# Reading the interface of a minibinder against a DUF2887 protein

The target is a DUF2887 domain-containing protein from Cyanobacteriota: MEYLYYLANASLTLRIVEYLHAHPQIPLDFISVINLIDGWVVRIKMKYPLPLQREGDFRAYLNELGFYYQPPKRIAIALHDLEAGQSPTKVMERYQVVVVSHGNPEQEEIEAFREQFIERLGYCPQHMV

The starting design is a 64-residue minibinder: MFDLLLENSATGAVLALIVPEEVLDDYLEAAREYAAERGLSLNVFRLEEGDITISPTPIDIKSQ

Structure prediction before any mutation:
Amino acid sequence: MEYLYYLANASLTLRIVEYLHAHPQIPLDFISVINLIDGWVVRIKMKYPLPLQREGDFRAYLNELGFYYQPPKRIAIALHDLEAGQSPTKVMERYQVVVVSHGNPEQEEIEAFREQFIERLGYCPQHMV
Amino acid sequence: MFDLLLENSATGAVLALIVPEEVLDDYLEAAREYAAERGLSLNVFRLEEGDITISPTPIDIKSQ
């Protein structure tokens, strides 16, 4: 089961990523995030479908933040190659996409990443997911 | 704009920073240290905005 959404900015994208990592009852397989010229694409892959009531609530949550995204072929193939384990640097070059995040890192790992740069530089970069 | 891409080759996980050129040198130093401490790969791309797409071009950074 997967969800593919288009979001207007990094803050909305970060909310979704943080929500998924903060809710362990959601059977997250992985997330992929790419940046496009006018927005952000988030692919959410579940290990198995959510129960019907929870799926409705989750879809409503996503629809508050962004829109269901129908990818052009280039983007669809790029996302498929990331899932298949292709090098993100190859995917970026081959399909001309900007990969920002991929995988299922632990929440502590994400927090450590952000804290490293805030501690060293005194602020958080605007486009960190 | 620049994408500082950090990859864990053992898990395939990726986290990135997108920063403007004005702060690139500072963030690149921090990213190199972070990558070295954790055994991550660091790759840097220049991002050029076109009319329809953003085009990433890899840049040659001082190797570590």

The site centers on a target strand, V100 to H102, which pairs with the binder's second strand. On one side, the binder's helix lies against a target helix bearing F113, F117 and R120. On the other, the binder's third and fourth strands cover target M92, Q96 and V98 and reach target L36 and I37.

All structures and binding outcomes here are a model's predictions, and none comes from an experiment. Each variant is compared with its parent sequence, the best design up to that point. Mutations always refer to the binder.

## The binder's sheet

What does N43L do in the third strand, where the asparagine rests against target T89? The variant ranks far lower and is dropped. The model cannot place it on the target with confidence, so there are no new contacts to read. The position may prefer a polar side chain to a greasy one.

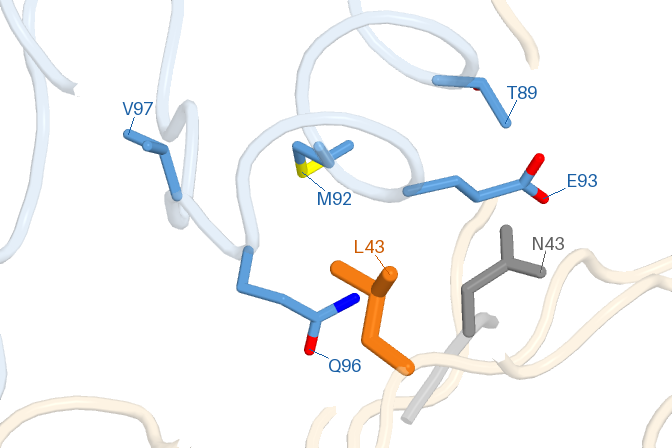
N43L is shown near target T89, M92 and E93, with the old side chain in gray, the new one in orange and target residues in blue. The close-ups each come from a single predicted structure, whose polar contacts are dashed; a bond that most other predictions lack is treated as absent in the text.

How does A13N fare in the second strand, where the alanine only grazes target H102? It is predicted to bind far better and becomes the parent sequence. The asparagine hydrogen-bonds to the backbone of target N104 and lies against P105, while binder Y34 gains contacts with target A112 and F113. A short amide probably suits this loop because it can engage backbone groups that a methyl cannot.

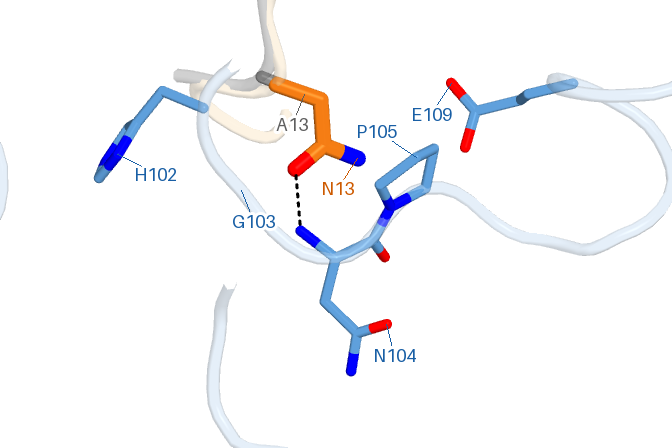
A13N sits beside target H102, G103, N104 and P105.

What about L17V, which shortens a second-strand leucine touching target F113, F117 and Y123? This variant ranks higher, and V17 is carried forward. The valine contacts target F117 and M128, and binder Y27 gains a hydrogen bond to the F117 backbone. Valine favors strands, and its smaller size may let the surrounding aromatic rings settle more comfortably.

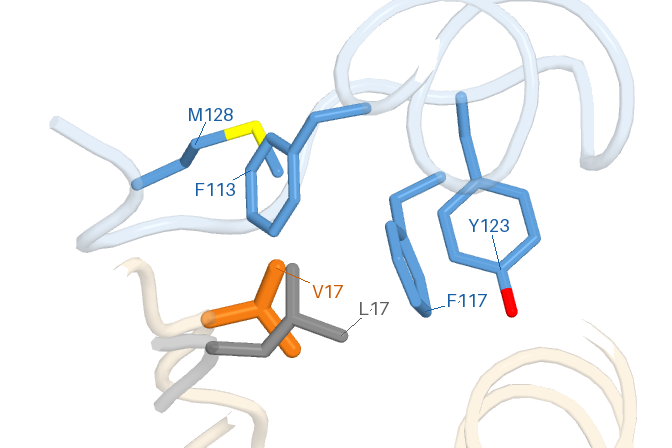
L17V appears among target F113, F117, Y123 and M128.

What happens with N8V/R38I/F45L? Binder N8 and R38 both skim target E109, with R38 also near A112, while F45 lies across target T89, M92 and E93. The combination is predicted to impair binding severely and is set aside. No reliable complex emerges. Losing the broad ring at 45 is a plausible cause, but so is replacing two polar residues with hydrophobic ones.

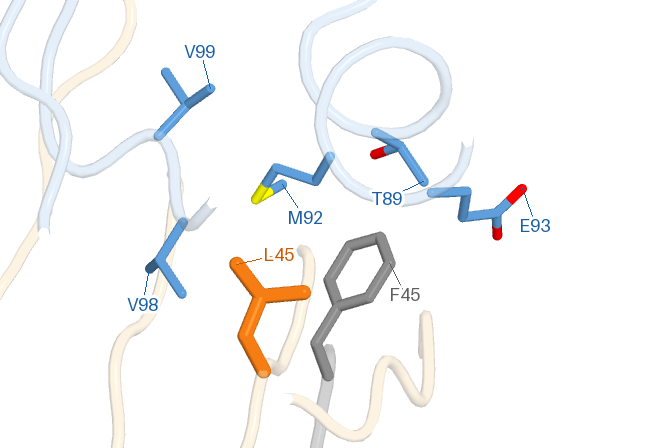
F45L is drawn with target T89, M92, E93, V98 and V99.

## Around target I37 and M92

How does the design respond to L47W/I54Y/P56A? In the parent sequence, L47 touches target V98, I54 touches target L36, I37 and V98, and P56 sits against target M92 and Q96. The variant ranks far lower and is not kept. Yet W47 spreads over target M92 and Q96 to V98, and Y54 retains the isoleucine's partners. A56 gives up the proline's packing for a backbone hydrogen bond to Q96. That exchange, or crowding by tryptophan, could be responsible; a wider footprint need not mean a better fit.

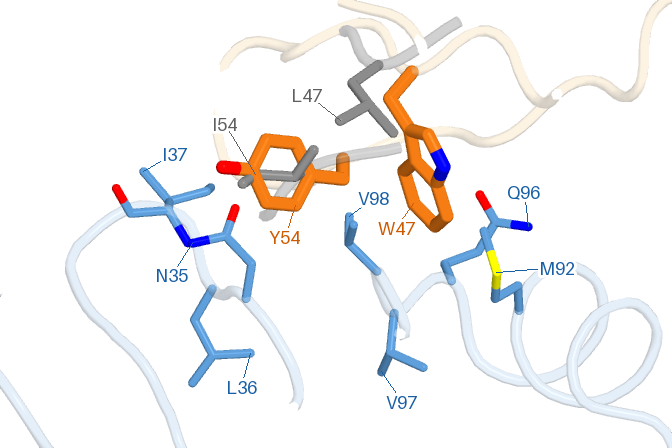
I54Y and L47W are shown with target L36, I37, M92 and Q96 to V98.

And D3L/L15K/I54Y? Binder D3 makes only glancing contact with target M92, V98 and V99, L15 leans on target F113, and I54 meets target L36, I37 and V98. This set is predicted to improve binding, and all three mutations enter the parent sequence. L3 settles against M92, K15 keeps F113 while hydrogen-bonding to the backbone of target V129, and Y54 covers L36 and I37. Nearby, binder I52 and T53 gain hydrogen bonds to target I37, R74 and Q96.

Leucine likely suits a nonpolar patch better than aspartate, and lysine offers both a greasy stem and a polar tip, though no single mutation can take the credit.

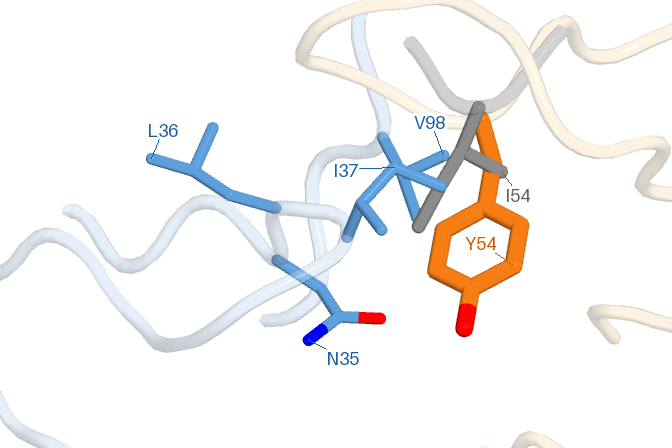
I54Y lies beside target N35, L36, I37 and V98.

## The target's N104 loop and the flanking helices

What comes of N13A/Y54F/P56L? Binder N13 holds target N104 and P105, Y54 covers target L36 and I37, and P56 meets target M92 and Q96. Predicted binding is far worse, so the parent sequence stands. A13 loses the hold on the loop, although F54 contacts target N35, I37 and V98, and L56 adds V98 to the proline's partners. The lost hydrogen bond and the loss of proline's rigidity are both suspects.

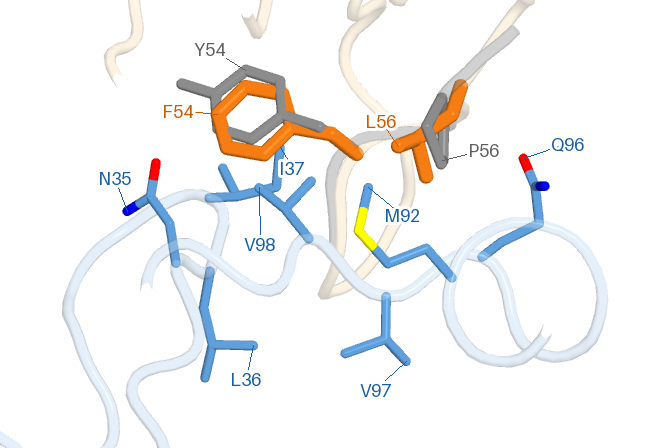
Y54F and P56L appear with target N35, I37, M92, Q96 and V98.

What does N13A do alone, at the residue touching target N104 and P105? It ranks lower, and N13 stays. The alanine merely brushes target H102 and G103, which supports a role for the amide. The drop is smaller than for the triple variant, suggesting that Y54F, P56L or both carry a cost as well.

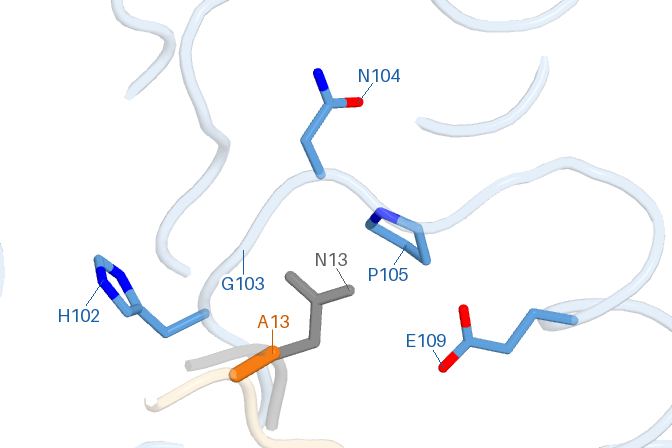
N13A is shown against target H102 to P105 and E109.

Where does L3F/E33Y/R38N land? Binder L3 touches target M92, while E33 and R38 form salt bridges with target R120 and E108, respectively. It ranks far below the parent sequence and is discarded. F3 reaches target M92 and V98 to V100, and Y33 lies along target Q116 and R120, but N38 hardly reaches the target and both salt bridges are gone. Lost charge pairing or excess bulk near the paired strands may explain the fall.

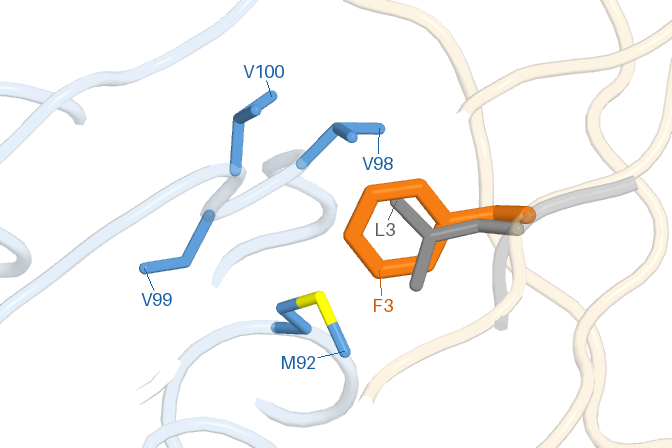
L3F is drawn beside target M92, V98, V99 and V100.

What if E33D simply shortens the binder's salt-bridge partner for target R120? The ranking is about the same, and E33 is retained. The aspartate loses the bridge and only skirts target Q116 and R120. This charge pair seems to contribute little by itself, as is common where water competes for the charges.

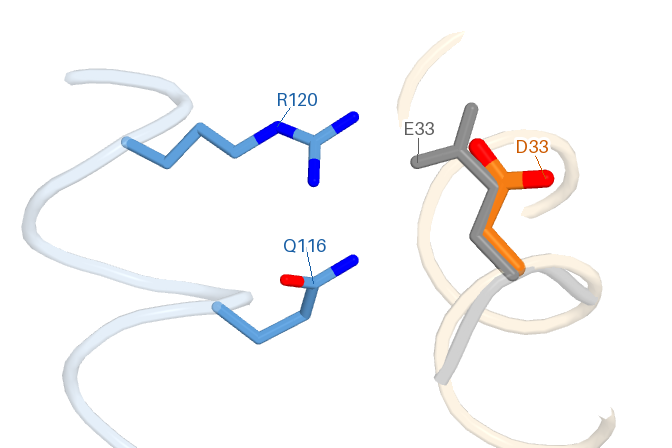
E33D faces target Q116 and R120.

How about N13Q, which lengthens the amide that meets target N104 and P105? The variant is predicted to bind worse and is left behind. Glutamine touches target G103 but makes neither of the asparagine's contacts, and binder K15 loses its bond to target V129. Together with the alanine result, this suggests that the loop needs both a hydrogen-bonding group and a particular reach.

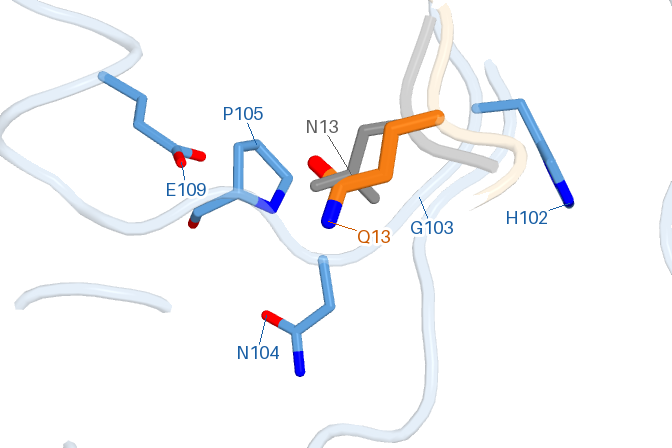
N13Q sits near target G103, N104 and P105.

## The face of the sheet and the rim of the site

What is the effect of L5G/L6A/L47D? Binder L5 lightly touches target P88, T89, M92 and V99, L6 presses on target F113 and F117, and L47 meets target V98. The variant ranks far lower and goes no further. The model finds no trustworthy placement for it. Removing three leucines probably strips away hydrophobic packing and may destabilize the binder's own sheet, since glycine and aspartate are poor strand formers.

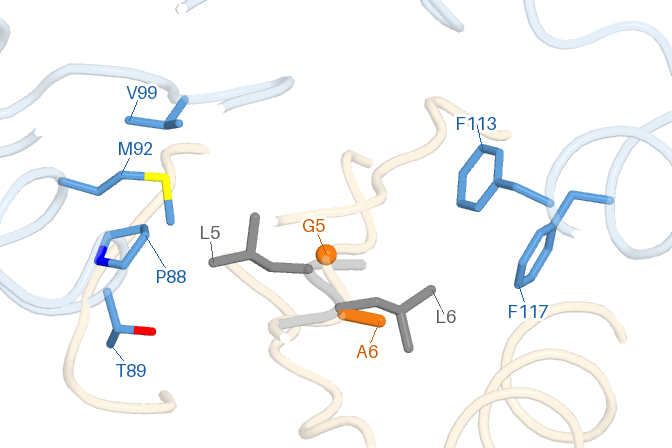
L6A and L5G, overlaid on the earlier design's pose, are shown with target P88, M92, V99, F113 and F117.

What does D26F bring to the binder's helix, where the aspartate just brushes target L121? Predicted binding hardly moves, and the parent sequence is unchanged. The ring does rest on L121, amid scattered gains and losses elsewhere. This spot may be too peripheral for added packing to matter.

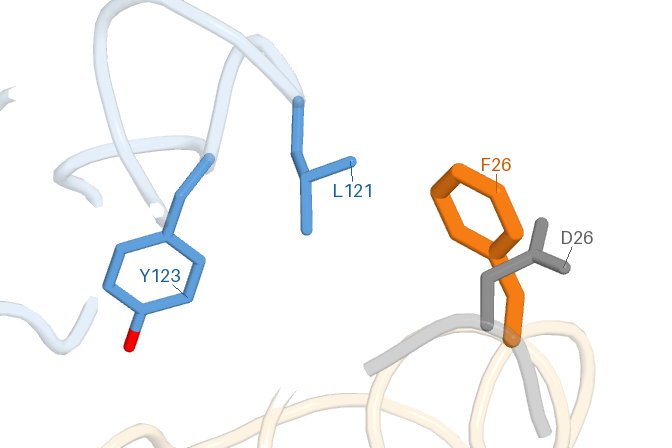
D26F appears next to target L121 and Y123.

How does N43Q fare, with the asparagine now only grazing target T89? It ranks about level, so N43 remains. Glutamine makes the same faint contact. Set beside N43L, which has an earlier parent sequence, this fits a preference for polar residues, though the contacts do not explain why.

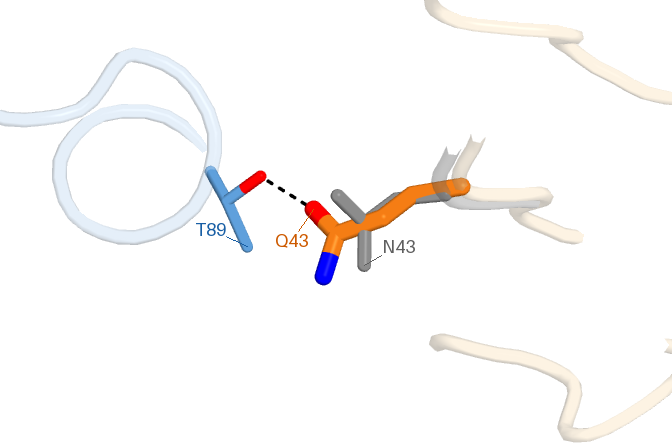
N43Q is shown beside target T89.

What happens when P56A alone replaces the fourth-strand proline nestled against target M92 and Q96? It is predicted to impair binding, and the proline stays. Alanine loses M92 and scarcely reaches Q96. Proline probably supplies both a snug shape and a constrained backbone, and its loss may account for part of the drop in both triple variants that replace it.

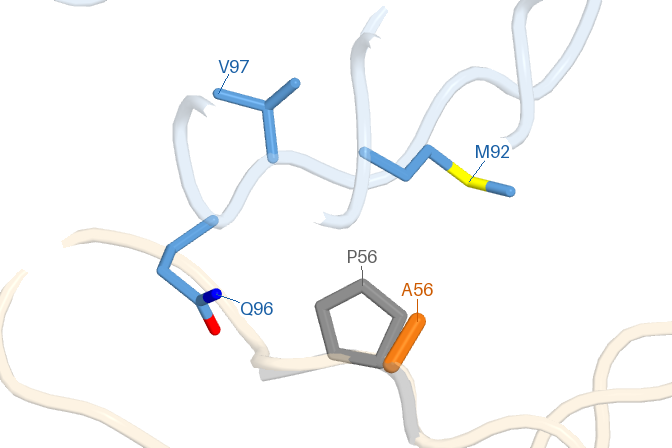
P56A is drawn with target M92, Q96 and V97.

What about A16L, at a residue that both touches target V100 and shares a backbone hydrogen bond with it? This variant is predicted to bind far worse and is rejected. No dependable bound structure results. The paired strands likely leave room for little more than a methyl group here, so leucine would push them apart.

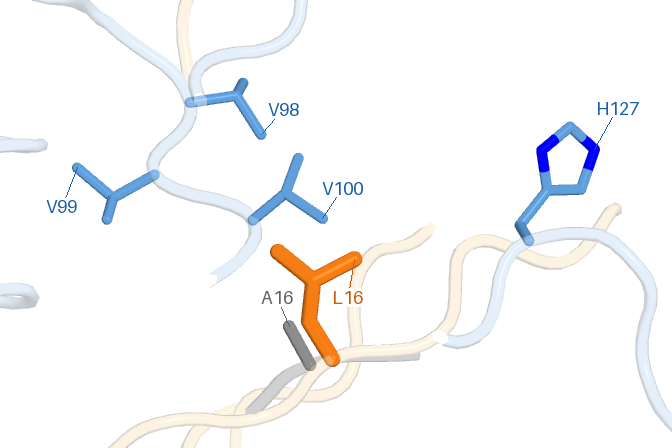
A16L appears among target V98, V99, V100 and H127.

How does E49M play out, where the binder's glutamate lies against target I37? The ranking is essentially unchanged, and E49 is kept. Methionine touches the same residue, suggesting that either side chain's carbon stem can serve and that the charge matters little.

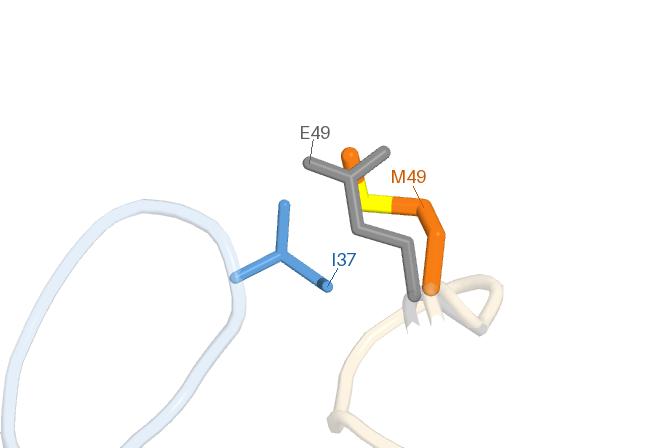
E49M lies next to target I37.

And D26Y, at the helix aspartate on the fringe of target L121? It is predicted to bind about as well as the parent sequence and is not adopted. Tyrosine leans on L121, while binder V19 and Y27 lose contact with target P125. As with phenylalanine, a ring here seems to offer no net benefit.

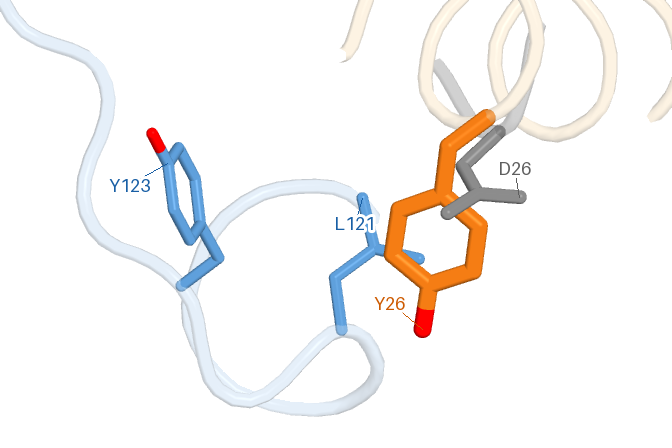
D26Y is shown with target L121 and Y123.

## The whole interface

The best design carries D3L/A13N/L15K/L17V/I54Y and ranks far higher than the start, with a confidently predicted interface.

Its sequence is: MFLLLLENSATGNVKAVIVPEEVLDDYLEAAREYAAERGLSLNVFRLEEGDITYSPTPIDIKSQ

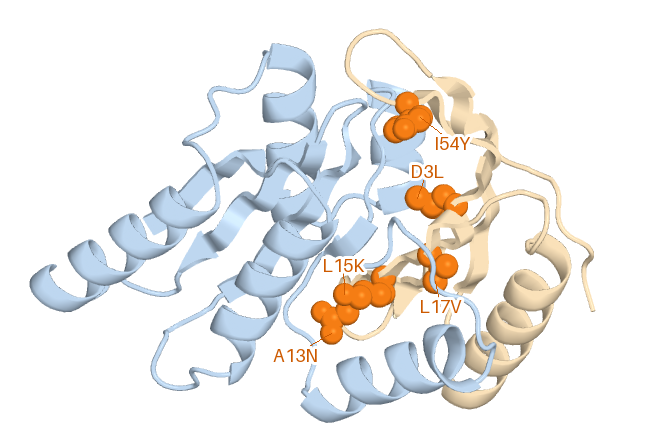
The final complex shows the target in pale blue and the binder in pale orange, with side chains that differ from the start as orange spheres.

The predictions favor a binder whose second strand pairs closely with target V100 and H102. Along that strand, they prefer asparagine at 13 for the target's N104 loop, a small residue at 16, and valine over leucine at 17. Binder L6, Y27 and Y34 help cover target F113 and F117, although none is tested individually.

Around target M92 and V98, the predictions favor proline at binder position 56, accompanied by hydrophobic F45 and L47, whose support comes only from combined mutations. Binder L3, K15 and Y54 are favored as a group. Position 43 appears best kept polar, while 26, 33 and 49 tolerate the single substitutions tried.

The changes to avoid, by these predictions, are bulk at 16, alanine or glutamine at 13, leucine at 43, loss of the proline at 56, and wholesale removal of the sheet's leucines. Large aromatic rings that merely add contacts are no dependable substitute for side chains that match the available space and reach the target's backbone.